The binder in this study covers a largely helical surface of an Escherichia transcriptional regulator of the FaeA/PapI family, where hydrophobic side chains lie among charged and polar ones. It is a nanobody (VHH) of 120 residues, with three variable loops, CDR1, CDR2 and CDR3, carried on a framework.

The target sequence is: MWKEENTGADICERILLWMVHQRFQYGKIFLRIQNIASAMNMTAREVREYLDILLLSGAVGCTPFSPGASELWFITESVSDFICSGRADECDL

The starting nanobody is: QVQLQESGGGLVQPGGSLRLSCTASESLNSIVRMGWYRQISGKERELVARITLLANIIDYSDSVKGRFTITRDNTKNTVYLQMNSLKRGDTAVYYCNARTLRGGILNDIWGQGTQVTVSS

Predicted complex (target, then binder):
């Protein structure tokens, strides 16, 4: 049995792939940080650290800050284009 | 089905360098992560280095940080592992790994492995 380690990069991958799933299976483009945190079994503070890494890498974006609004996170066009290239049956846009 | 072709292993003296290559048989459109693991004789397979292709995020084990560098060539579906300042403890079989996403299902694909031996 191969040993898997949970690293910061591994956590970023899980978050990103979950967000991809939401976009293409359920049409959920914008995701509240609380929903991401719940899906990862993490607090919002914990998941935010990884979302910031993904943001800096260009894989996700966050909506502009608005008073009284929850943070909304989304996969970027570069990620959606990567997923859809050569996967036409998974991208029924 | 994606297949991986590894190359670049061999025998080297301590302090030397080797460069491993791993090429995927298909374009990267279904591959979300590539990397290198190694199995030191008598031990479990362990992470060496990997890169998420979606986000270009790189992860190294502590034992190789500063000595090994993973890079990718998007035009050739290839990742490289530059191994510098090699030590006897780096002797292992090195395996390329690719993680694929198809139909919402993740799969890990493994190469056959290449021997790296660090010995005087």
């Amino acid at each position: 049995m191969w040993k898997e380690e949970n690293t910061g990069a591994d956590i970023c991958e899980r978050i990103l792939l979950w967000m991809v799933h939401q976009r293409f299976q359920y049409g959920k483009i914008f995701l509240r940080i609380q929903n991401i945190a719940s899906a990862m079994n993490m607090t919002a503070r914990e998941v935010r650290e990884y979302l910031d890494i993904l943001l800096l890498s260009g894989a996700v974006g966050c909506t502009p800050f608005s008073p009284g609004a929850s943070e909304l996170w989304f996969i970027t066009e570069s990620v959606s284009d990567f997923i859809c290239s050569g996967r036409a049956d998974e991208c029924d846009l | 089905q994606v297949q991986l072709q590894e190359s670049g292993g061999g025998l080297v003296q301590p302090g030397g360098s080797l460069r491993l290559s791993c090429t995927a048989s298909e374009s990267l459109n279904s591959i979300v992560r590539m990397g290198w693991y190694r199995q030191i004789s008598g031990k479990e397979r362990e992470l060496v280095a990997r890169i998420t292709l979606l986000a270009n995020i790189i992860d190294y084990s502590d034992s190789v940080k500063g000595r090994f560098t993973i890079t990718r060539d998007n035009t050739k579906n290839t990742v490289y592992l530059q191994m510098n300042s090699l030590k006897r403890g780096d002797t292992a079989v090195y395996y390329c790994n690719a993680r694929t996403l198809r139909g919402g299902i993740l799969n890990d694909i493994w190469g056959q492995g290449t021997q790296v031996t660090v010995s005087s």

Residues are numbered sequentially along each chain, not by an antibody scheme. All structures and changes in binding described here are computed, and none has been checked by experiment. The starting design cannot be placed reliably on the target. Each mutant is made from the best design so far and compared with it, and every edit is in the binder.

The first mutant combines p.Ile57Arg in CDR2 with p.Arg99Tyr in CDR3, and the pair is predicted to be affinity-reducing. One loop gains a positive charge while the other trades one for an aromatic ring. The binding position is uncertain both before and after, so neither edit can be singled out, and both are dropped.

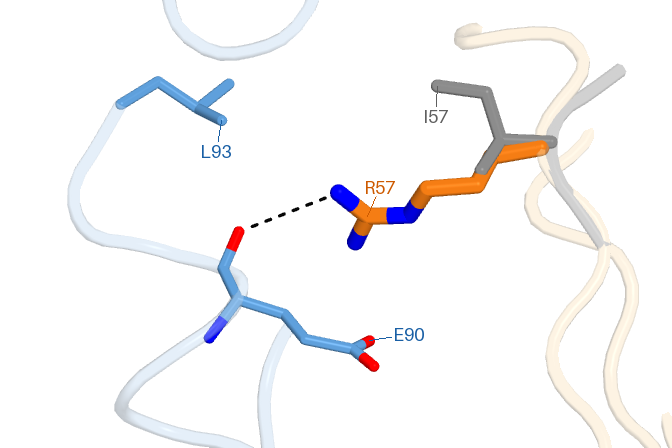
The p.Ile57Arg site near target Glu90 and Leu93, with the old binder laid onto the new pose; in close-ups the old side chain is gray, the new one orange and target residues blue. Dashes in these pictures mark polar contacts in a single prediction; some don't hold up in repeat predictions, and the text doesn't count them.

Following p.Ala55Gln and p.Asp59Arg, both in CDR2, the modelled complex shows impaired binding. A small side chain grows and a negative charge is reversed, but there is no dependable placement to show which matters. The starting design stays.

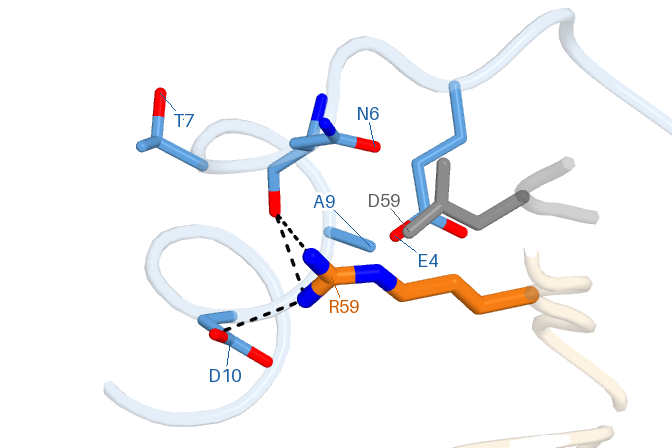
The p.Asp59Arg site with target Glu4, Asn6, Thr7, Ala9 and Asp10.

In CDR1, p.Arg33Asp is likely a setback for predicted binding. The target carries many acidic residues, so swapping a base for an acid may be unwelcome. That is only an inference from charge, since the complex remains unsettled. The edit is discarded.

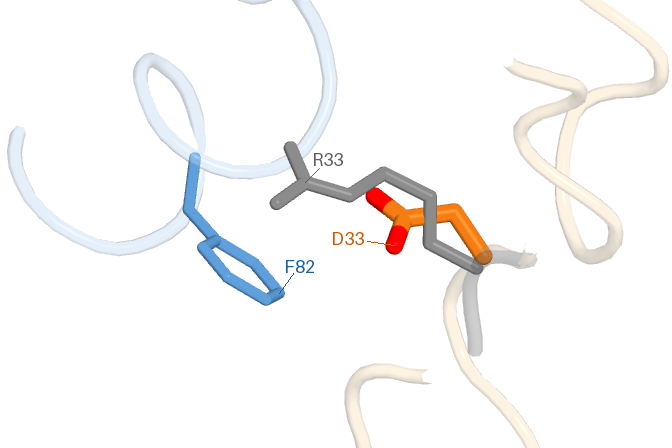
The p.Arg33Asp site with target Phe82, the old binder laid onto the new pose.

The computed annotation for p.Ile31Leu, also in CDR1, is affinity-neutral. It moves a branch point within a hydrophobic side chain of the same size. The nanobody still finds no definite seat on the target, and Ile31 stays.

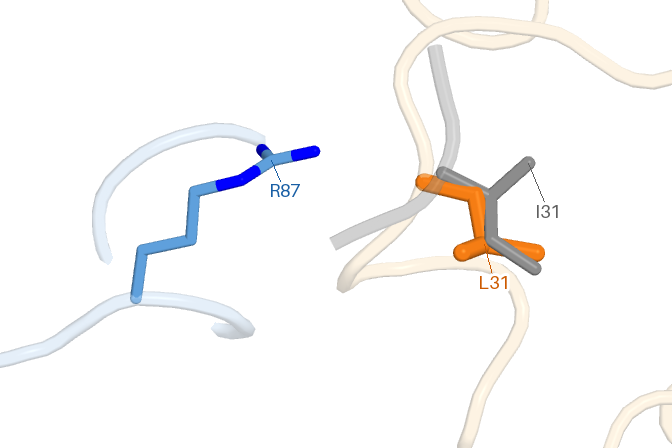
The p.Ile31Leu site with target Arg87.

After p.Asp59Glu in CDR2, predicted binding is essentially unchanged. Glutamate keeps the negative charge and extends its reach, but neither version gives contacts trustworthy enough to interpret. Asp59 is retained.

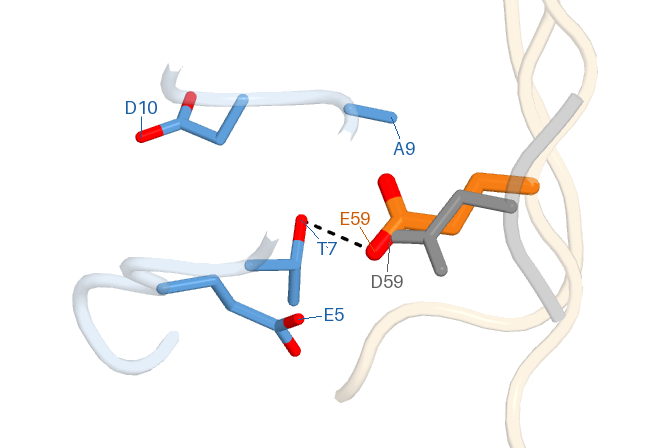
The p.Asp59Glu site with target Glu5, Thr7, Ala9 and Asp10.

The CDR1 edit p.Val32Ile is likely an improvement in modelled binding. Where the valine design has no reliable placement, the mutant settles with Ile32 against the target's Leu17. Isoleucine keeps valine's branch near the backbone and adds a carbon, which may be just enough to reach this hydrophobic spot on the helix. This mutant becomes the best design so far.

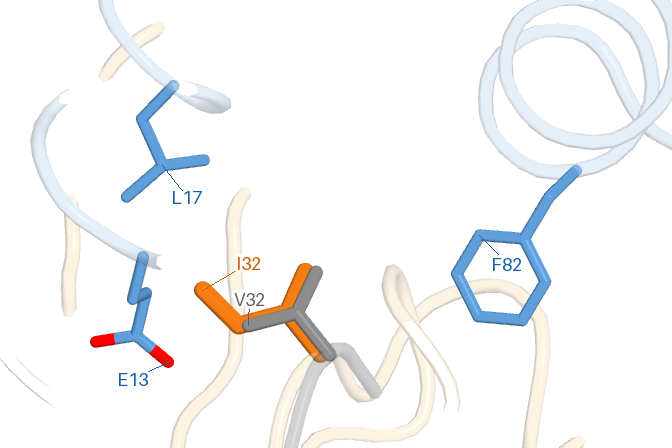
The p.Val32Ile site with target Glu13, Leu17 and Phe82.

For p.Thr52Ile in CDR2, the prediction is strongly affinity-enhancing. Thr52 only grazes the target's Glu13, whereas Ile52 rests firmly against it. A hydrophobic residue may seem an odd partner for an acid, but glutamate has a hydrocarbon stem behind its charged tip, and covering that stem plausibly tightens the fit. The binder's Leu47 loses contact with target Glu5, evidently an affordable loss. The edit is carried forward.

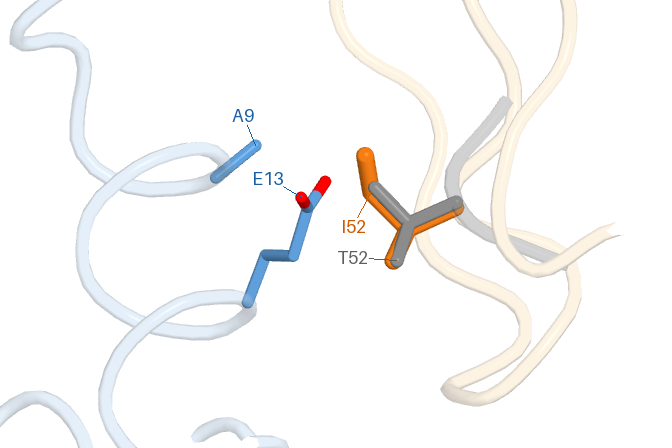
The p.Thr52Ile site with target Ala9 and Glu13.

Following p.Leu101Tyr and p.Leu106Thr, both in CDR3, the complex is predicted to show improved binding. Leu101 merely brushes the target's Leu17, Ile83, Arg87 and Glu90, while Tyr101 lies snugly against Leu17, Val20 and Ile83. Position 106 retreats, from close contact with target Leu17 as leucine to a faint one as threonine. A broad ring suits a hydrophobic patch like this, but because the edits arrive together, the gain belongs to the pair. Both are kept.

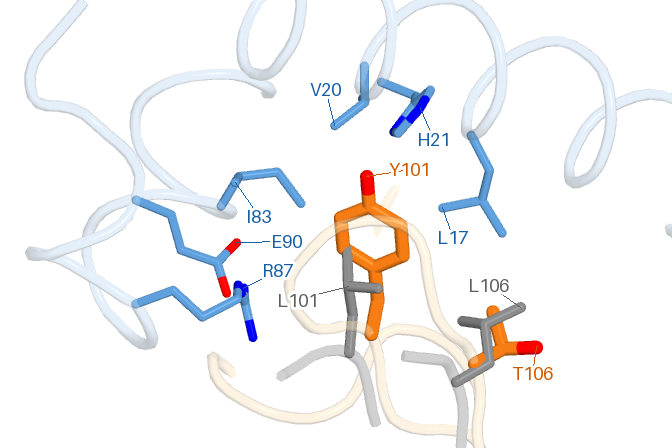
The p.Leu101Tyr and p.Leu106Thr sites with target Leu17, Val20, His21, Ile83, Arg87 and Glu90.

Further along CDR3, p.Asp108Thr is likely a setback for computed affinity. Neither residue holds a lasting contact with the target, so the visible changes are elsewhere. The binder's Arg33 loses its salt bridge to target Asp10, and the binder's Ser30 and Ala55 lose backbone hydrogen bonds to target Arg87 and Ser57, respectively. New contacts, from binder Asn29 to target Ser85, binder Ile32 to target Glu13 and binder Tyr101 to target His21, apparently fail to compensate. The edit is dropped.

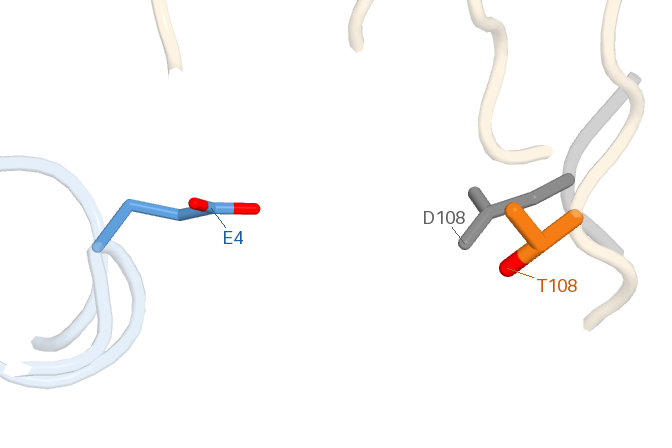
The p.Asp108Thr site with target Glu4.

The annotation for p.Asp108Glu is a predicted reduction in affinity. This residue also stays clear of the target. The binder's Ile57 gains contact with target Ala9 and its Tyr101 hydrogen-bonds to target His21, but Tyr101 leaves target Ile83 and the bridge from binder Arg33 to target Asp10 breaks. Since glutamate preserves the charge, charge alone cannot explain the preference for aspartate. Asp108 may help set the loop's shape, and it stays.

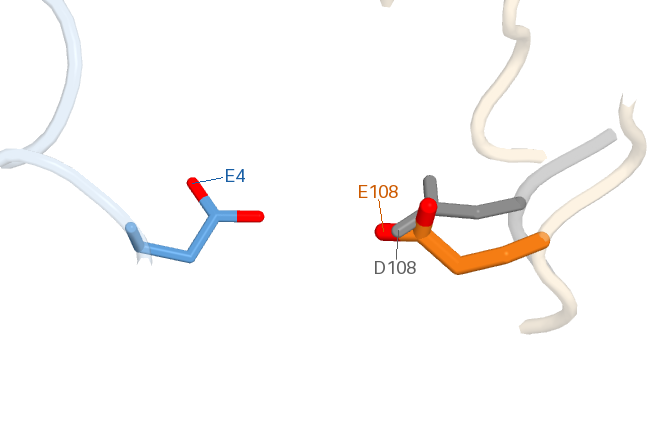
The p.Asp108Glu site with target Glu4.

With p.Ile57Leu in CDR2, the modelled complex binds about as well as before. Ile57 sits against the target's Cys12, and leucine extends that contact to the target's Ala9 and Ile53. Touching more residues does not necessarily mean fitting better, and either hydrophobic shape seems to serve here. The best design so far keeps isoleucine.

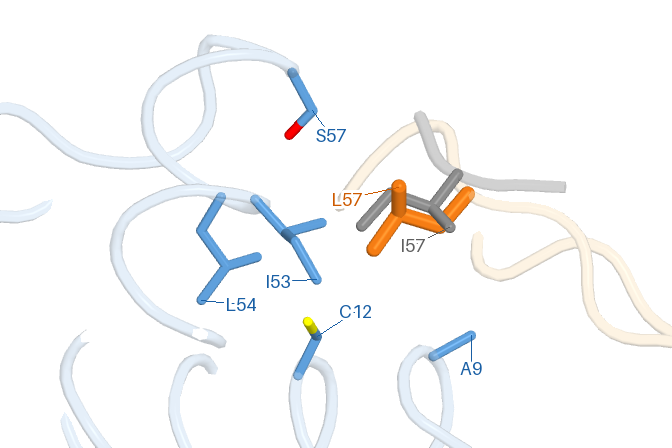
The p.Ile57Leu site with target Ala9, Cys12, Ile53, Leu54 and Ser57.

In CDR3, p.Arg102Ser is likely a wash for predicted binding. Arg102 forms salt bridges with the target's Asp89 and Glu90, and serine replaces them with a hydrogen bond to Glu90. Salt bridges near solvent often contribute less than they appear to, because water competes for both partners, which could explain the tolerance. Arg102 remains.

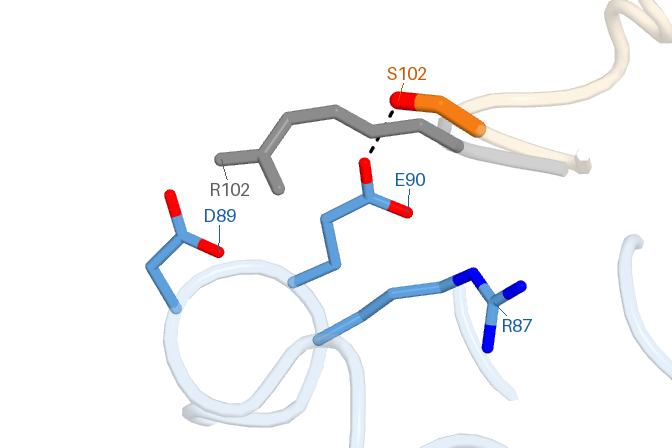
The p.Arg102Ser site with target Arg87, Asp89 and Glu90.

The CDR2 edit p.Leu54Ile is computed to be affinity-enhancing. Both side chains nestle among the target's Leu16, Val79, Phe82 and Ile83, so the identity of the partners does not explain the gain. Isoleucine may match this hydrophobic hollow more closely, or its branch near the backbone may steady the loop. The mutant becomes the best design so far.

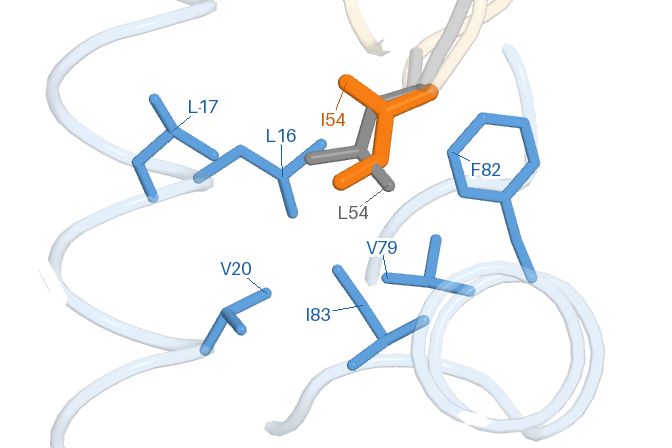
The p.Leu54Ile site with target Leu16, Leu17, Val20, Val79, Phe82 and Ile83.

Following p.Ala55Val, at the next position in CDR2, the complex shows severely impaired predicted binding. Ala55 makes a backbone hydrogen bond to the target's Ser57, whereas Val55 loses that bond and leans on the target's Ala59. The bulkier side chain probably keeps the backbone from approaching closely. This would also fit the earlier mutant with glutamine here, although its second edit prevents a clean comparison. Alanine stays.

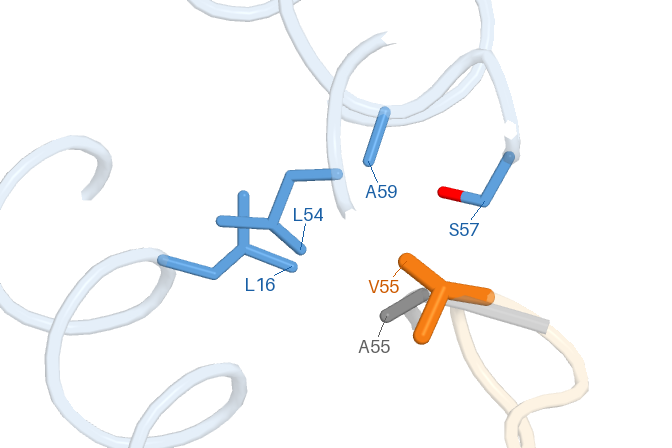
The p.Ala55Val site with target Leu16, Leu54, Ser57 and Ala59.

Also in CDR2, p.Asp59Leu is likely a major setback for modelled affinity. Asp59 hydrogen-bonds to the target's Thr7 and rests against its Ala9. Leucine touches both, but its side chain cannot hydrogen-bond. The binder also loses the links from its Arg50, Arg33 and Ala55 to target Thr7, Asp10 and Ser57, respectively, while its Tyr101 gains a hydrogen bond to target His21. The carboxylate appears to support a wider polar network, consistent with the earlier tolerance of glutamate, though that came without a reliable structure. The edit is rejected.

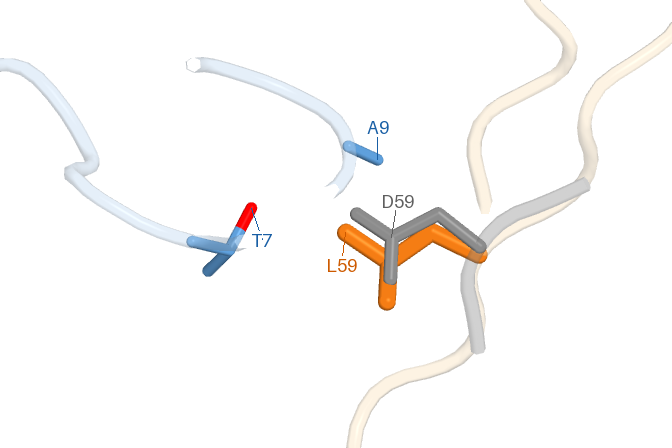
The p.Asp59Leu site with target Thr7 and Ala9.

The annotation for p.Arg99Gln in CDR3 is strongly affinity-reducing, by prediction. Arg99 forms a salt bridge with the target's Glu13, while glutamine only skims Glu13 and Leu17. The bridge from binder Arg33 to target Asp10 also disappears, as do backbone hydrogen bonds from binder Asn29 to target Arg87 and from binder Ala55 to target Ser57. The disturbance thus reaches the other loops, and the edit is not kept.

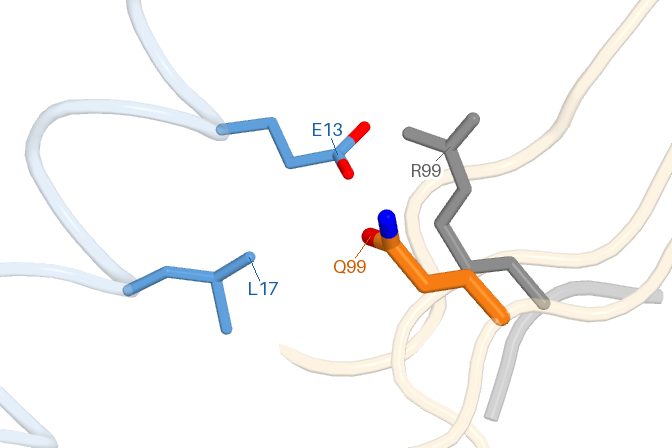
The p.Arg99Gln site with target Glu13 and Leu17.

Following p.Arg99Gly, the computed complex shows roughly unchanged binding. Glycine makes no sustained contact with the target, so the bridge to target Glu13 is gone, and binder Arg33 again lets go of target Asp10. Those losses therefore cannot by themselves explain the glutamine result. Glutamine may disturb the fit in a way that an empty space does not, but the contacts leave this unresolved. Arg99 is retained.

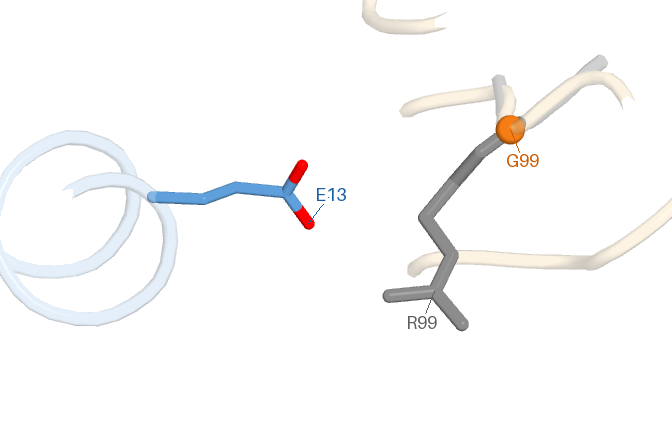
The p.Arg99Gly site with target Glu13.

In CDR1, p.Leu28Ile is likely a wash in terms of predicted affinity. Leu28 has only a glancing contact with the target's Phe82, and isoleucine has no persistent one. The binder's Tyr101 also loses a backbone hydrogen bond to target Arg87, without evident cost. Position 28 looks peripheral, and leucine stays.

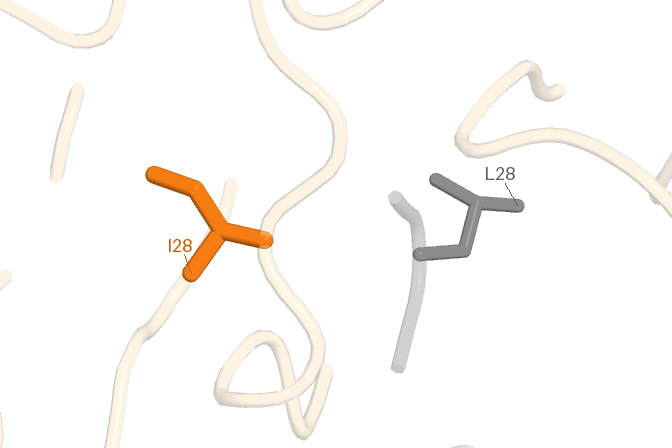
The p.Leu28Ile site, with the old binder laid onto the new pose and no target residue close enough to be drawn.

The computed annotation for p.Ile31Gln in CDR1 is affinity-enhancing. Both residues make only light contact with the target's Phe82 and Arg87, but with glutamine, binder Asn29 comes to rest against Phe82 and binder Arg102 against Arg87. A polar side chain may suit this little-buried position better than isoleucine or the leucine tried earlier, letting the surrounding loops settle. The edit is carried forward.

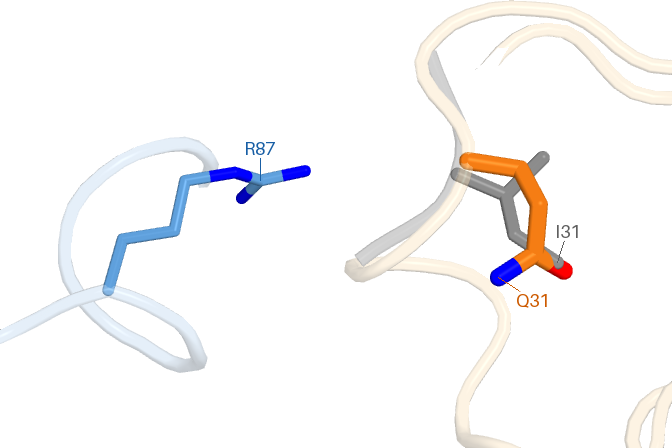
The p.Ile31Gln site with target Arg87.

That mutant is the best design overall. It carries p.Ile31Gln, p.Val32Ile, p.Thr52Ile, p.Leu54Ile, p.Leu101Tyr and p.Leu106Thr, is predicted to bind far better than the starting nanobody, and has a confidently modelled interface.

Its sequence is: QVQLQESGGGLVQPGGSLRLSCTASESLNSQIRMGWYRQISGKERELVARIILIANIIDYSDSVKGRFTITRDNTKNTVYLQMNSLKRGDTAVYYCNARTYRGGITNDIWGQGTQVTVSS

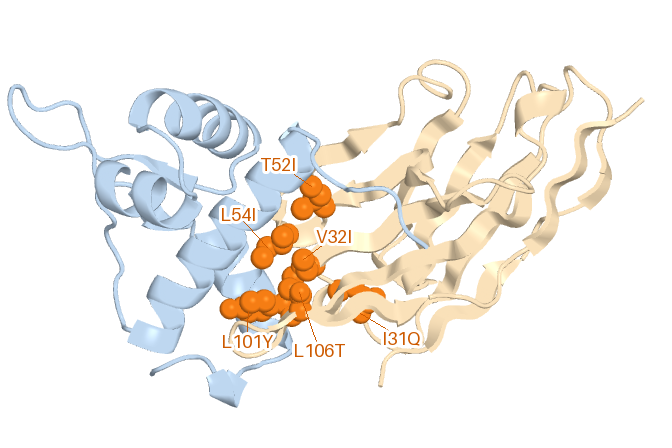
The whole final complex, with the target pale blue, the binder pale orange and the side chains that differ from the start shown as orange spheres.

For this target, the predictions favor a closely fitted hydrophobic center. The binder's Ile32 covers target Glu13 and Leu17, its Ile52 covers target Ala9 and Glu13, and its Ile54 fills the hollow among target Leu16, Val79, Phe82 and Ile83. Tyrosine at binder position 101, tested only alongside Thr106, spans target Leu17, Val20 and Ile83. Either isoleucine or leucine serves at binder position 57, beside target Cys12.

Around that center, they favor a small residue at binder position 55, whose backbone can reach target Ser57, and an acid at position 59, which joins binder Arg50 in bonding to target Thr7. Binder Arg33 faces target Asp10 and Glu13, while binder Asn29, Ser30 and Tyr101 make backbone hydrogen bonds with target Arg87. Polar glutamine is preferred at binder position 31, and aspartate at 108 despite its lack of steady target contact. The salt bridges of binder Arg99 and Arg102 appear individually dispensable, though the choice of replacement can matter greatly. The predictions argue against an acid at binder position 33, threonine or glutamate at 108, and above all added bulk at 55, leucine at 59 and glutamine at 99.